Side-chain changes in a minibinder for uroporphyrin-III C-methyltransferase

The starting design is a helical minibinder of 91 residues, and modelling cannot say with confidence how it sits on its target, uroporphyrin-III C-methyltransferase. However plausible they look, all the structures and binding effects described here are computed predictions, not measurements.

Target sequence: MGKLLWKRVYDLPEKGDGFRILADRLWPRGISKEKACISEWAKEITPSSGLRQAYHRSEIDYKTFSELYAKELVQNPCTKDFTDKIKAELKNRNVTVLYANKDVEQSHIPVLQRFIEKVLNG

Starting binder sequence: SKEIDKMVDKDLIDFQKKLKKVPPEEFEEKMLDFADRQFRKALGDDEEVRKKRKKLRKETKEDFERARKLGDVNYEDVLDKMIMDLKEKLR

In silico complex, binder last:
Amino acid sequence: MGKLLWKRVYDLPEKGDGFRILADRLWPRGISKEKACISEWAKEITPSSGLRQAYHRSEIDYKTFSELYAKELVQNPCTKDFTDKIKAELKNRNVTVLYANKDVEQSHIPVLQRFIEKVLNG
Amino acid sequence: SKEIDKMVDKDLIDFQKKLKKVPPEEFEEKMLDFADRQFRKALGDDEEVRKKRKKLRKETKEDFERARKLGDVNYEDVLDKMIMDLKEKLR
Repeated sequence: MGKLLWKRVYDLPEKGDGFRILADRLWPRGISKEKACISEWAKEITPSSGLRQAYHRSEIDYKTFSELYAKELVQNPCTKDFTDKIKAELKNRNVTVLYANKDVEQSHIPVLQRFIEKVLNG
Repeated sequence: SKEIDKMVDKDLIDFQKKLKKVPPEEFEEKMLDFADRQFRKALGDDEEVRKKRKKLRKETKEDFERARKLGDVNYEDVLDKMIMDLKEKLR
């Protein structure tokens, strides 16, 4: 059984990364699709446009953003396919979730990580 | 810095309303024009400001080009990114 790993998309790909999933809305600047070695671009499970705009405009704080995004993940029809894919790939290799954000602790990534881990352990 | 963010966000609300009435093929240029106006309003138009403007224009054009090549053009995503970059460059 493989491990769930978390890594910046700008870090060099490694064999041990296994199945590589990009969890950002926009494709990262300066990286071609071929060089990124990305197995799947999971933009559908990222925060909605309205939620991102509210957070980026400081209309809501990070706590509120985090709570609302967690709700979006539960209600998102793409979530089951996303988590099922991770479970399936973990049977044979590591799964690495990639993100572009430098300020990861103020992004959607901690919320997504807790959500995936809950699903995998539950 | 928060005053600049508030200025941009206020102007952005009006801009997005106007953008709904614009054909999609004009979005890129209208967005770049919006950013230019924000630079002039906040920082004026000296050589250092022009360098920041040119860099933002280049980055935003690259985002649009990449989105078109990937078959996934969503102007709201590119706009959100451009605004975050704009605020950073205005600080």

Every mutation is in the binder. Each mutant is made from, and compared with, the best design so far, called the reference. At first this is the starting design.

If the binder carried p.Asp63Val, in helix 3, would it bind more strongly? No, binding is predicted to weaken. Neither version has a reliable placement on the target, so there are no contacts to explain why valine does worse than the acidic side chain. The starting design remains the reference.

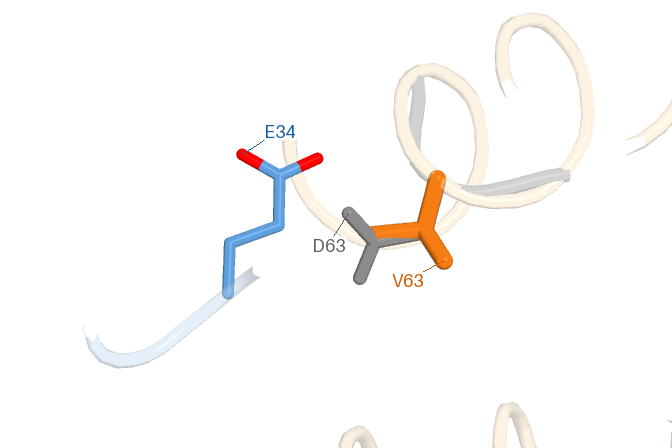
Close-up of p.Asp63Val and target Glu34, with the old binder laid onto the new pose, the old side chain in gray, the new one in orange and the target residue in blue. These views use one predicted model apiece and draw its polar contacts as dashes; only those that persist from model to model count as bonds in the text.

Is there any binding penalty from p.Asn74Tyr, in a binder loop? Yes, a penalty is predicted. A small amide gives way to a large aromatic ring, but the binder's position is uncertain before and after, which leaves the cause open. Asn74 stays.

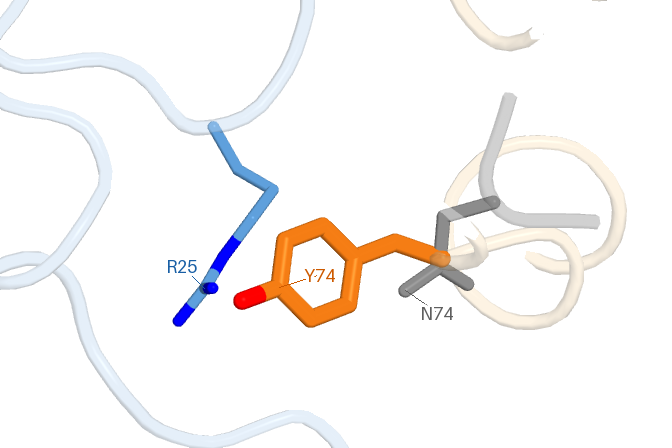
Close-up of p.Asn74Tyr with target Arg25.

What does p.Arg66Gly, in helix 3, do to binding? It enhances predicted binding. The binder now takes up a definite position, although Gly66 itself makes no consistent contact. The nearby target loop, from Trp27 to Ile31, includes the positively charged Arg29, so the gain may come from removing an arginine that is unwelcome beside it. This mutant becomes the reference.

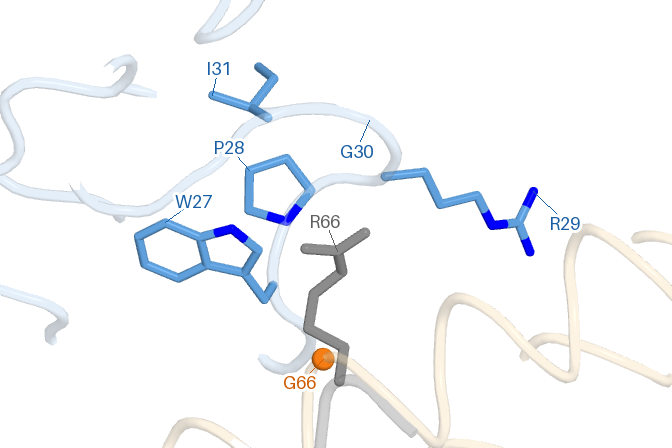
Close-up of p.Arg66Gly with target Trp27, Pro28, Arg29, Gly30 and Ile31.

Would binding get stronger with p.Asp80Leu, in helix 4? No, it is predicted to become far weaker. In the reference, Asp80 forms a salt bridge with target Arg52, and it both rests against and hydrogen-bonds to target His56. A leucine side chain can supply neither polar interaction, which probably explains why the mutant cannot be placed reliably. Asp80 is kept.

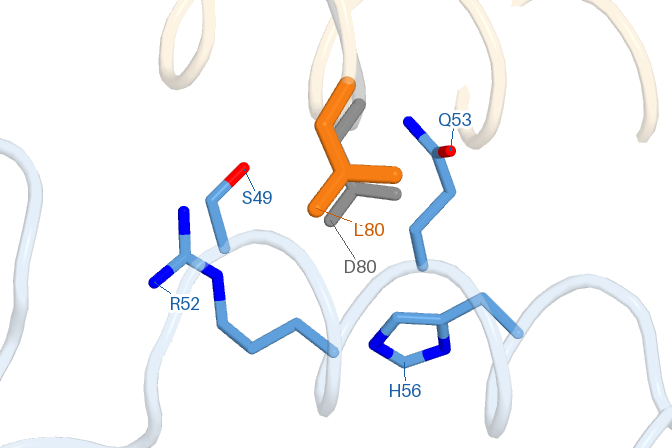
Close-up of p.Asp80Leu with target Ser49, Arg52, Gln53 and His56.

Does p.Asp9Glu, in helix 1, carry a binding penalty? Yes, modelled binding is weaker. Asp9 lies against target Arg57, whereas the glutamate version has no well-defined bound arrangement. Since the charge is unchanged, the extra methylene group may be a poor fit here. The reference keeps Asp9.

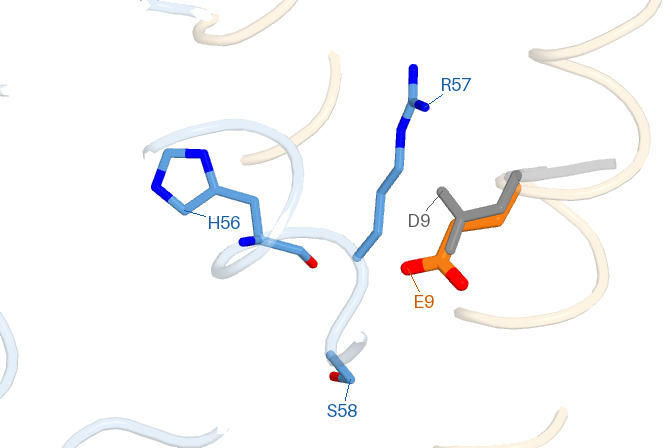
Close-up of p.Asp9Glu with target His56, Arg57 and Ser58.

How does p.Glu62Ser, in helix 3, affect binding? It impairs predicted binding. Glu62 only grazes target Arg29, yet with serine the binder's placement becomes uncertain. So light a contact does not explain the result, though losing negative charge near the arginine, or serine's lower preference for helices, might contribute. The mutation is dropped.

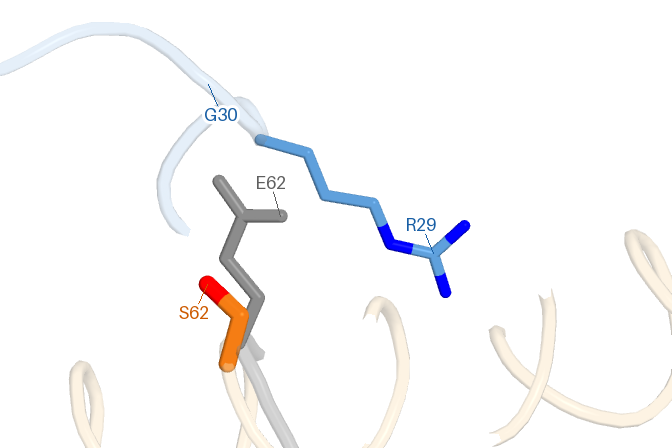
Close-up of p.Glu62Ser with target Arg29 and Gly30.

If helix 3 carried p.Leu70Ile, would the binder hold on more tightly? No, binding is expected to stay about the same. Leucine and isoleucine both nestle against target Trp27, Lys33 and Trp41. This largely aromatic patch seems to accept either branching pattern in a hydrophobic side chain. Leu70 remains in the reference.

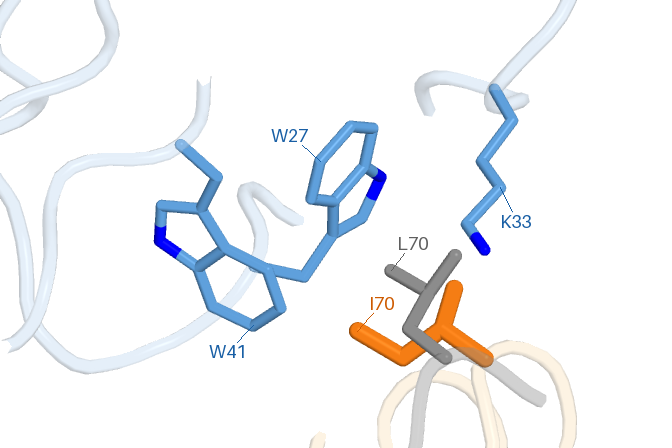
Close-up of p.Leu70Ile with target Trp27, Lys33 and Trp41.

Any binding penalty from p.Glu59Leu, in helix 3? Yes, computed binding is weaker. The binder's Glu59 lies along target Arg29 and forms a salt bridge with it, while the leucine mutant has no dependable placement. Leucine offers bulk without charge, which suggests that the pairing with arginine is useful at this position. The glutamate stays.

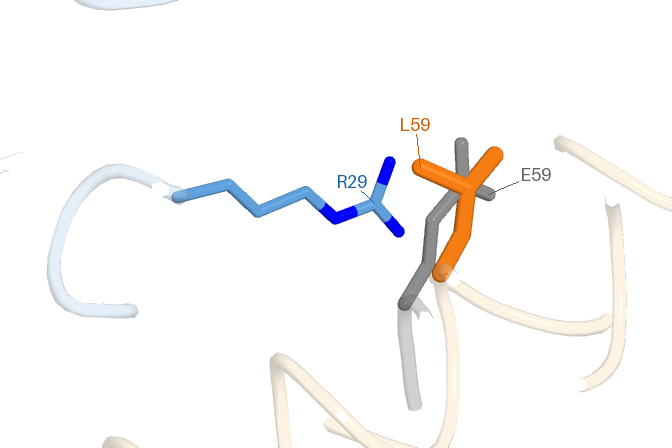
Close-up of p.Glu59Leu with target Arg29.

What do p.Gly66Met in helix 3 and p.Lys81Arg in helix 4 do together? They greatly enhance predicted binding. Where glycine has no lasting contact, Met66 presses against target Trp27, a good match between a flexible nonpolar chain and an aromatic ring. Arg81 keeps the lysine's contact with target Leu26, adds packing against Arg29 and hydrogen-bonds to the backbone of Trp27, although, like lysine, it sits close to the positive charge of Arg29.

Elsewhere, binder Leu12 now meets target Arg57, and binder Asp80 meets target Gln53. Fuller coverage of the target loop is a likely reason for the gain, but the mutations arrive together and neither can take the credit alone. Both pass into the new reference.

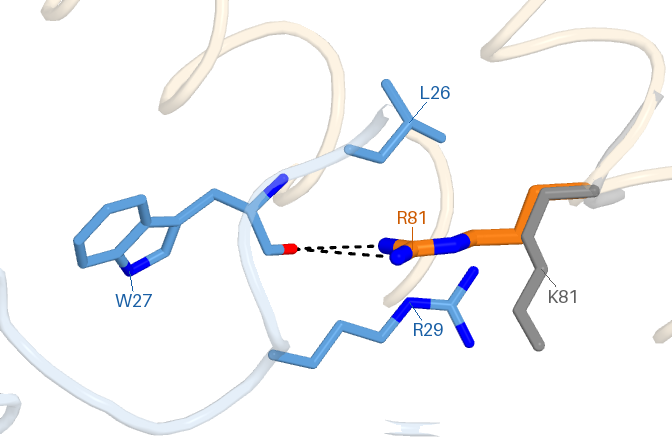
Close-up of p.Lys81Arg with target Leu26, Trp27 and Arg29.

Would p.Arg81Lys together with p.Asp85Ile, both in helix 4, strengthen binding? No, predicted binding falls sharply. The pair removes Arg81, with its hydrogen bond to the target's Trp27 backbone, and Asp85, with its salt bridge to target Arg29. The model no longer settles on a position for the binder. Either loss could matter, as could the newly introduced isoleucine, and this mutant cannot separate them. Neither mutation is kept.

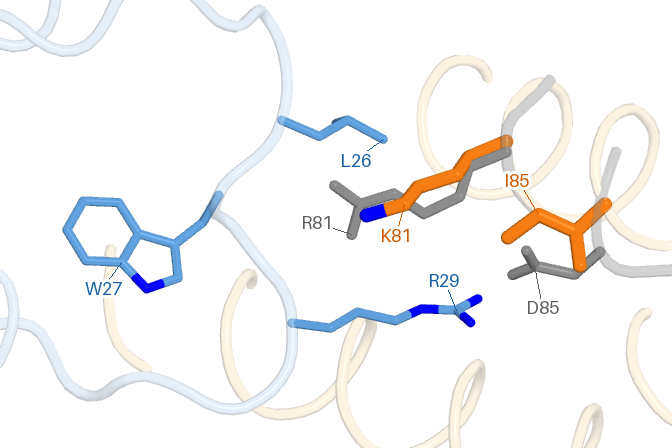
Close-up of p.Arg81Lys and p.Asp85Ile with target Leu26, Trp27 and Arg29.

Is there a cost to p.Met84Arg, in helix 4? Yes, binding is predicted to weaken. Both side chains lie against target His56, so the contacts alone do not explain the difference. A neutral methionine may simply suit that ring better than a charged group that prefers to stay in water. Met84 is retained.

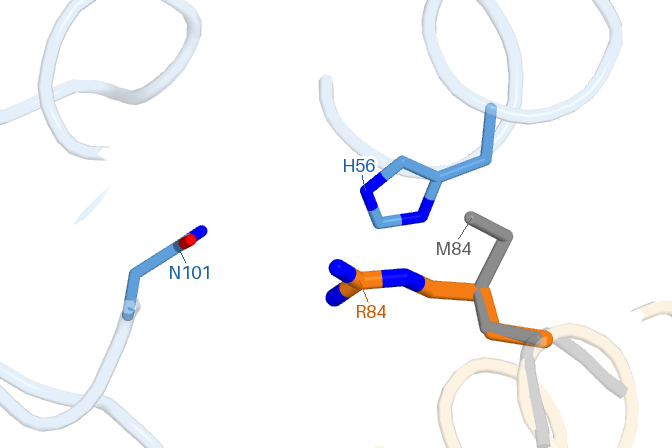
Close-up of p.Met84Arg with target His56 and Asn101.

What is the effect of p.Leu12Ala, in helix 1? It improves modelled binding. Leu12 touches target Arg57 and the shorter alanine has no regular partner, but binder Ile13 now packs against Arg57, and binder Glu62 against target Arg29. Trimming one side chain may let others settle more comfortably, so a lost contact need not be a loss overall. Ala12 is carried forward.

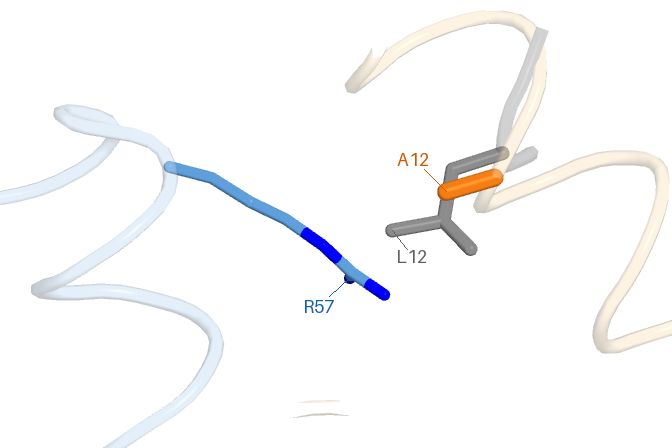
Close-up of p.Leu12Ala with target Arg57.

If the binder carried p.Val78Leu, in helix 4, would binding get stronger? Yes, it is predicted to. Valine only brushes target Leu26, while leucine, one carbon longer, packs properly against it. Binder Asp72 also gains a salt bridge with target Arg25, though binder Glu62 loses its packing against target Arg29 and a hydrogen bond to the backbone of target Gly30. The closer hydrophobic fit and the new ion pair appear to outweigh those losses. This mutant is the new reference.

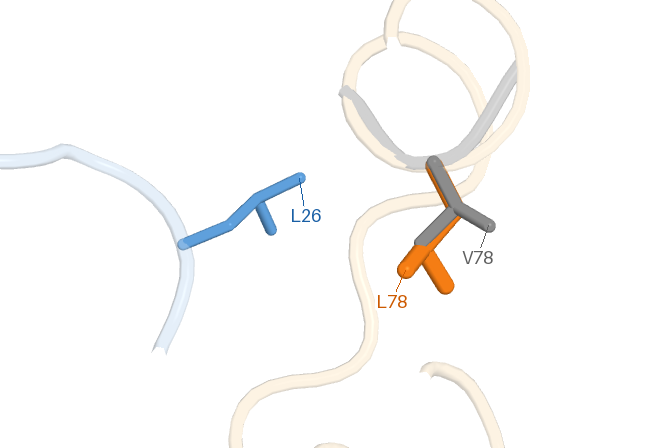
Close-up of p.Val78Leu with target Leu26.

Any binding penalty from p.Leu70Phe, in helix 3? None is predicted, and no bonus either. In the current reference Leu70 contacts target Trp27 and Trp41, and phenylalanine reaches Lys33 as well. Binder Glu62 regains its contacts with target Arg29 and Gly30, while binder Asp72 loses its salt bridge to target Arg25. The patch seems to have room for a ring without rewarding it, and Leu70 stays.

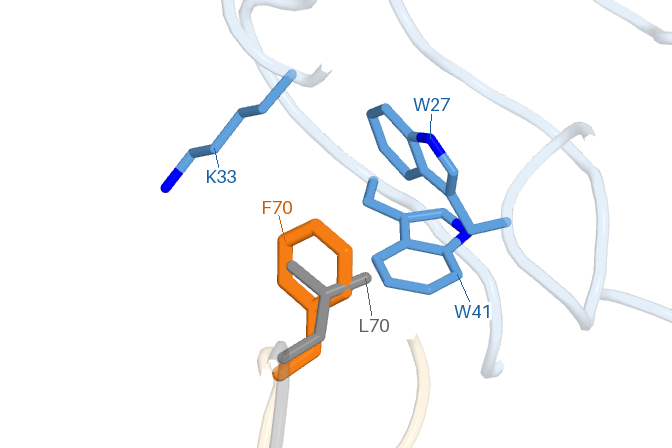
Close-up of p.Leu70Phe with target Trp27, Lys33 and Trp41.

What does p.Ile13Asp, in helix 1, do to binding? It leaves predicted binding about the same. Isoleucine's packing against target Arg57 is exchanged for a salt bridge, but the aspartate also comes near the target's negatively charged Glu59, and binder Asp80 loses its packing against target Gln53. These effects may roughly cancel, since a new charge feels all its neighbours. The reference keeps Ile13.

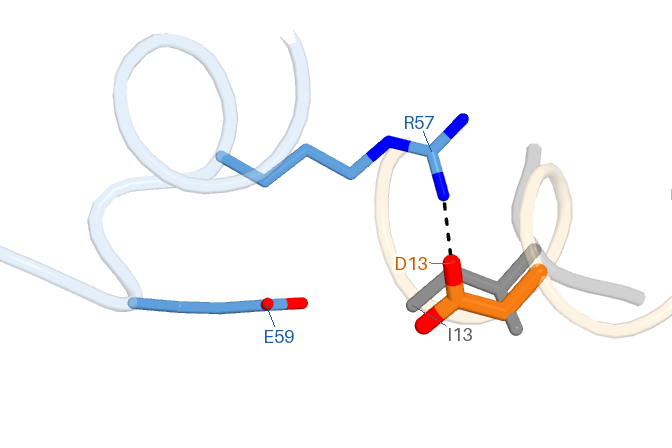
Close-up of p.Ile13Asp with target Arg57 and Glu59.

Would the binder grip more firmly with p.Asp63Tyr, in helix 3? No, computed binding is far weaker. Asp63 rests against target Arg29 and forms a salt bridge with it. Tyrosine instead lies against target Trp27 and hydrogen-bonds to its backbone.

The rest of the interface changes too. Binder Asp80 gains a hydrogen bond to target Gln53, and binder Asp85 gains packing against target Arg29. Against that, the binder loses the hydrogen bond from Gln16 to target Arg57, the salt bridge from Asp72 to target Arg25 and the packing of Leu78 against target Leu26. The missing charge, perhaps compounded by a ring that unsettles distant contacts, probably costs more than the new contacts return. Asp63 is kept.

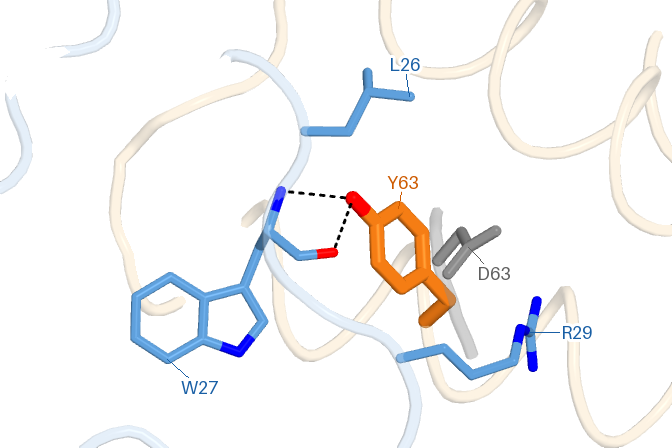
Close-up of p.Asp63Tyr with target Leu26, Trp27 and Arg29.

Does p.Asp85Thr, in helix 4, bring a binding penalty? The prediction shows neither a penalty nor a bonus. Threonine replaces the salt bridge to target Arg29 with a hydrogen bond, and binder Glu59 also loses its salt bridge to that arginine. A neutral polar partner therefore seems sufficient at position 85. The reference is unchanged.

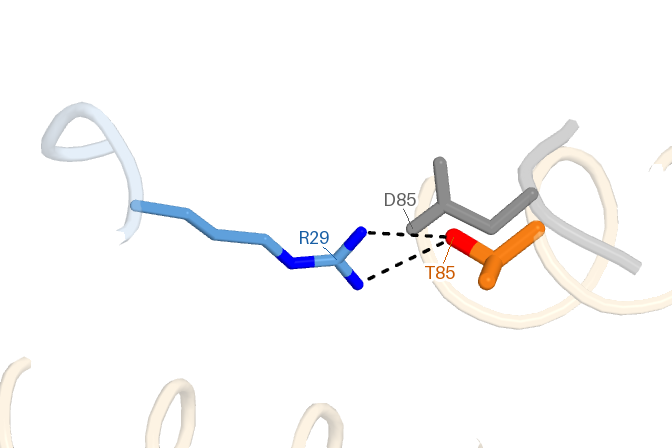
Close-up of p.Asp85Thr with target Arg29.

The best design overall is the reference reached with p.Val78Leu. Relative to the start it carries p.Leu12Ala, p.Arg66Met, p.Val78Leu and p.Lys81Arg. It is predicted to bind far better, through a confidently modelled interface built mainly from helices 1, 3 and 4.

Final binder sequence: SKEIDKMVDKDAIDFQKKLKKVPPEEFEEKMLDFADRQFRKALGDDEEVRKKRKKLRKETKEDFEMARKLGDVNYEDLLDRMIMDLKEKLR

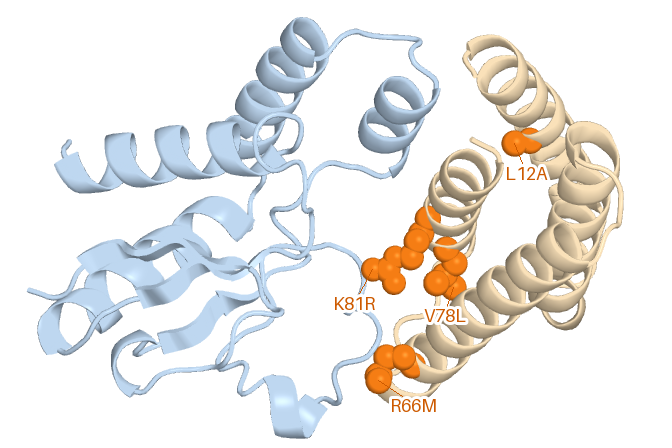
The whole final complex, with the target in pale blue, the binder in pale orange and the side chains that differ from the start as orange spheres.

What, then, does this target want from a binder? The predictions favor nonpolar cover for its Leu26, Trp27 and Trp41, surrounded by acidic partners for its arginines. On the binder, position 78 does better with leucine than with valine, and position 70 accepts leucine, isoleucine or phenylalanine. Met66 and Arg81 are favored as a pair, one against the target's Trp27 and the other hydrogen-bonded to that residue's backbone. Facing target His56, methionine is preferred to arginine at position 84.

Among the binder's acids, the predictions most strongly favor keeping Asp63, opposite target Arg29, and Asp80, opposite target His56 and Gln53. Asp9, Glu59 and Glu62 also outperform the replacements tried. Position 85 tolerates threonine, position 13 takes isoleucine or aspartate, and position 12 does better with a small alanine than with leucine. In the final model, binder Asp72 pairs with target Arg25 and Lys43, and binder Asp77 with target Arg25 and Arg52, while binder Gln16, Glu76 and Lys87 add hydrogen bonds, though no mutant tests these positions.

The predictions argue against arginine at binder positions 66 and 84, against tyrosine at 74, against lengthening Asp9, and against trading the acids at 59, 63 and 80 for hydrophobic or aromatic side chains.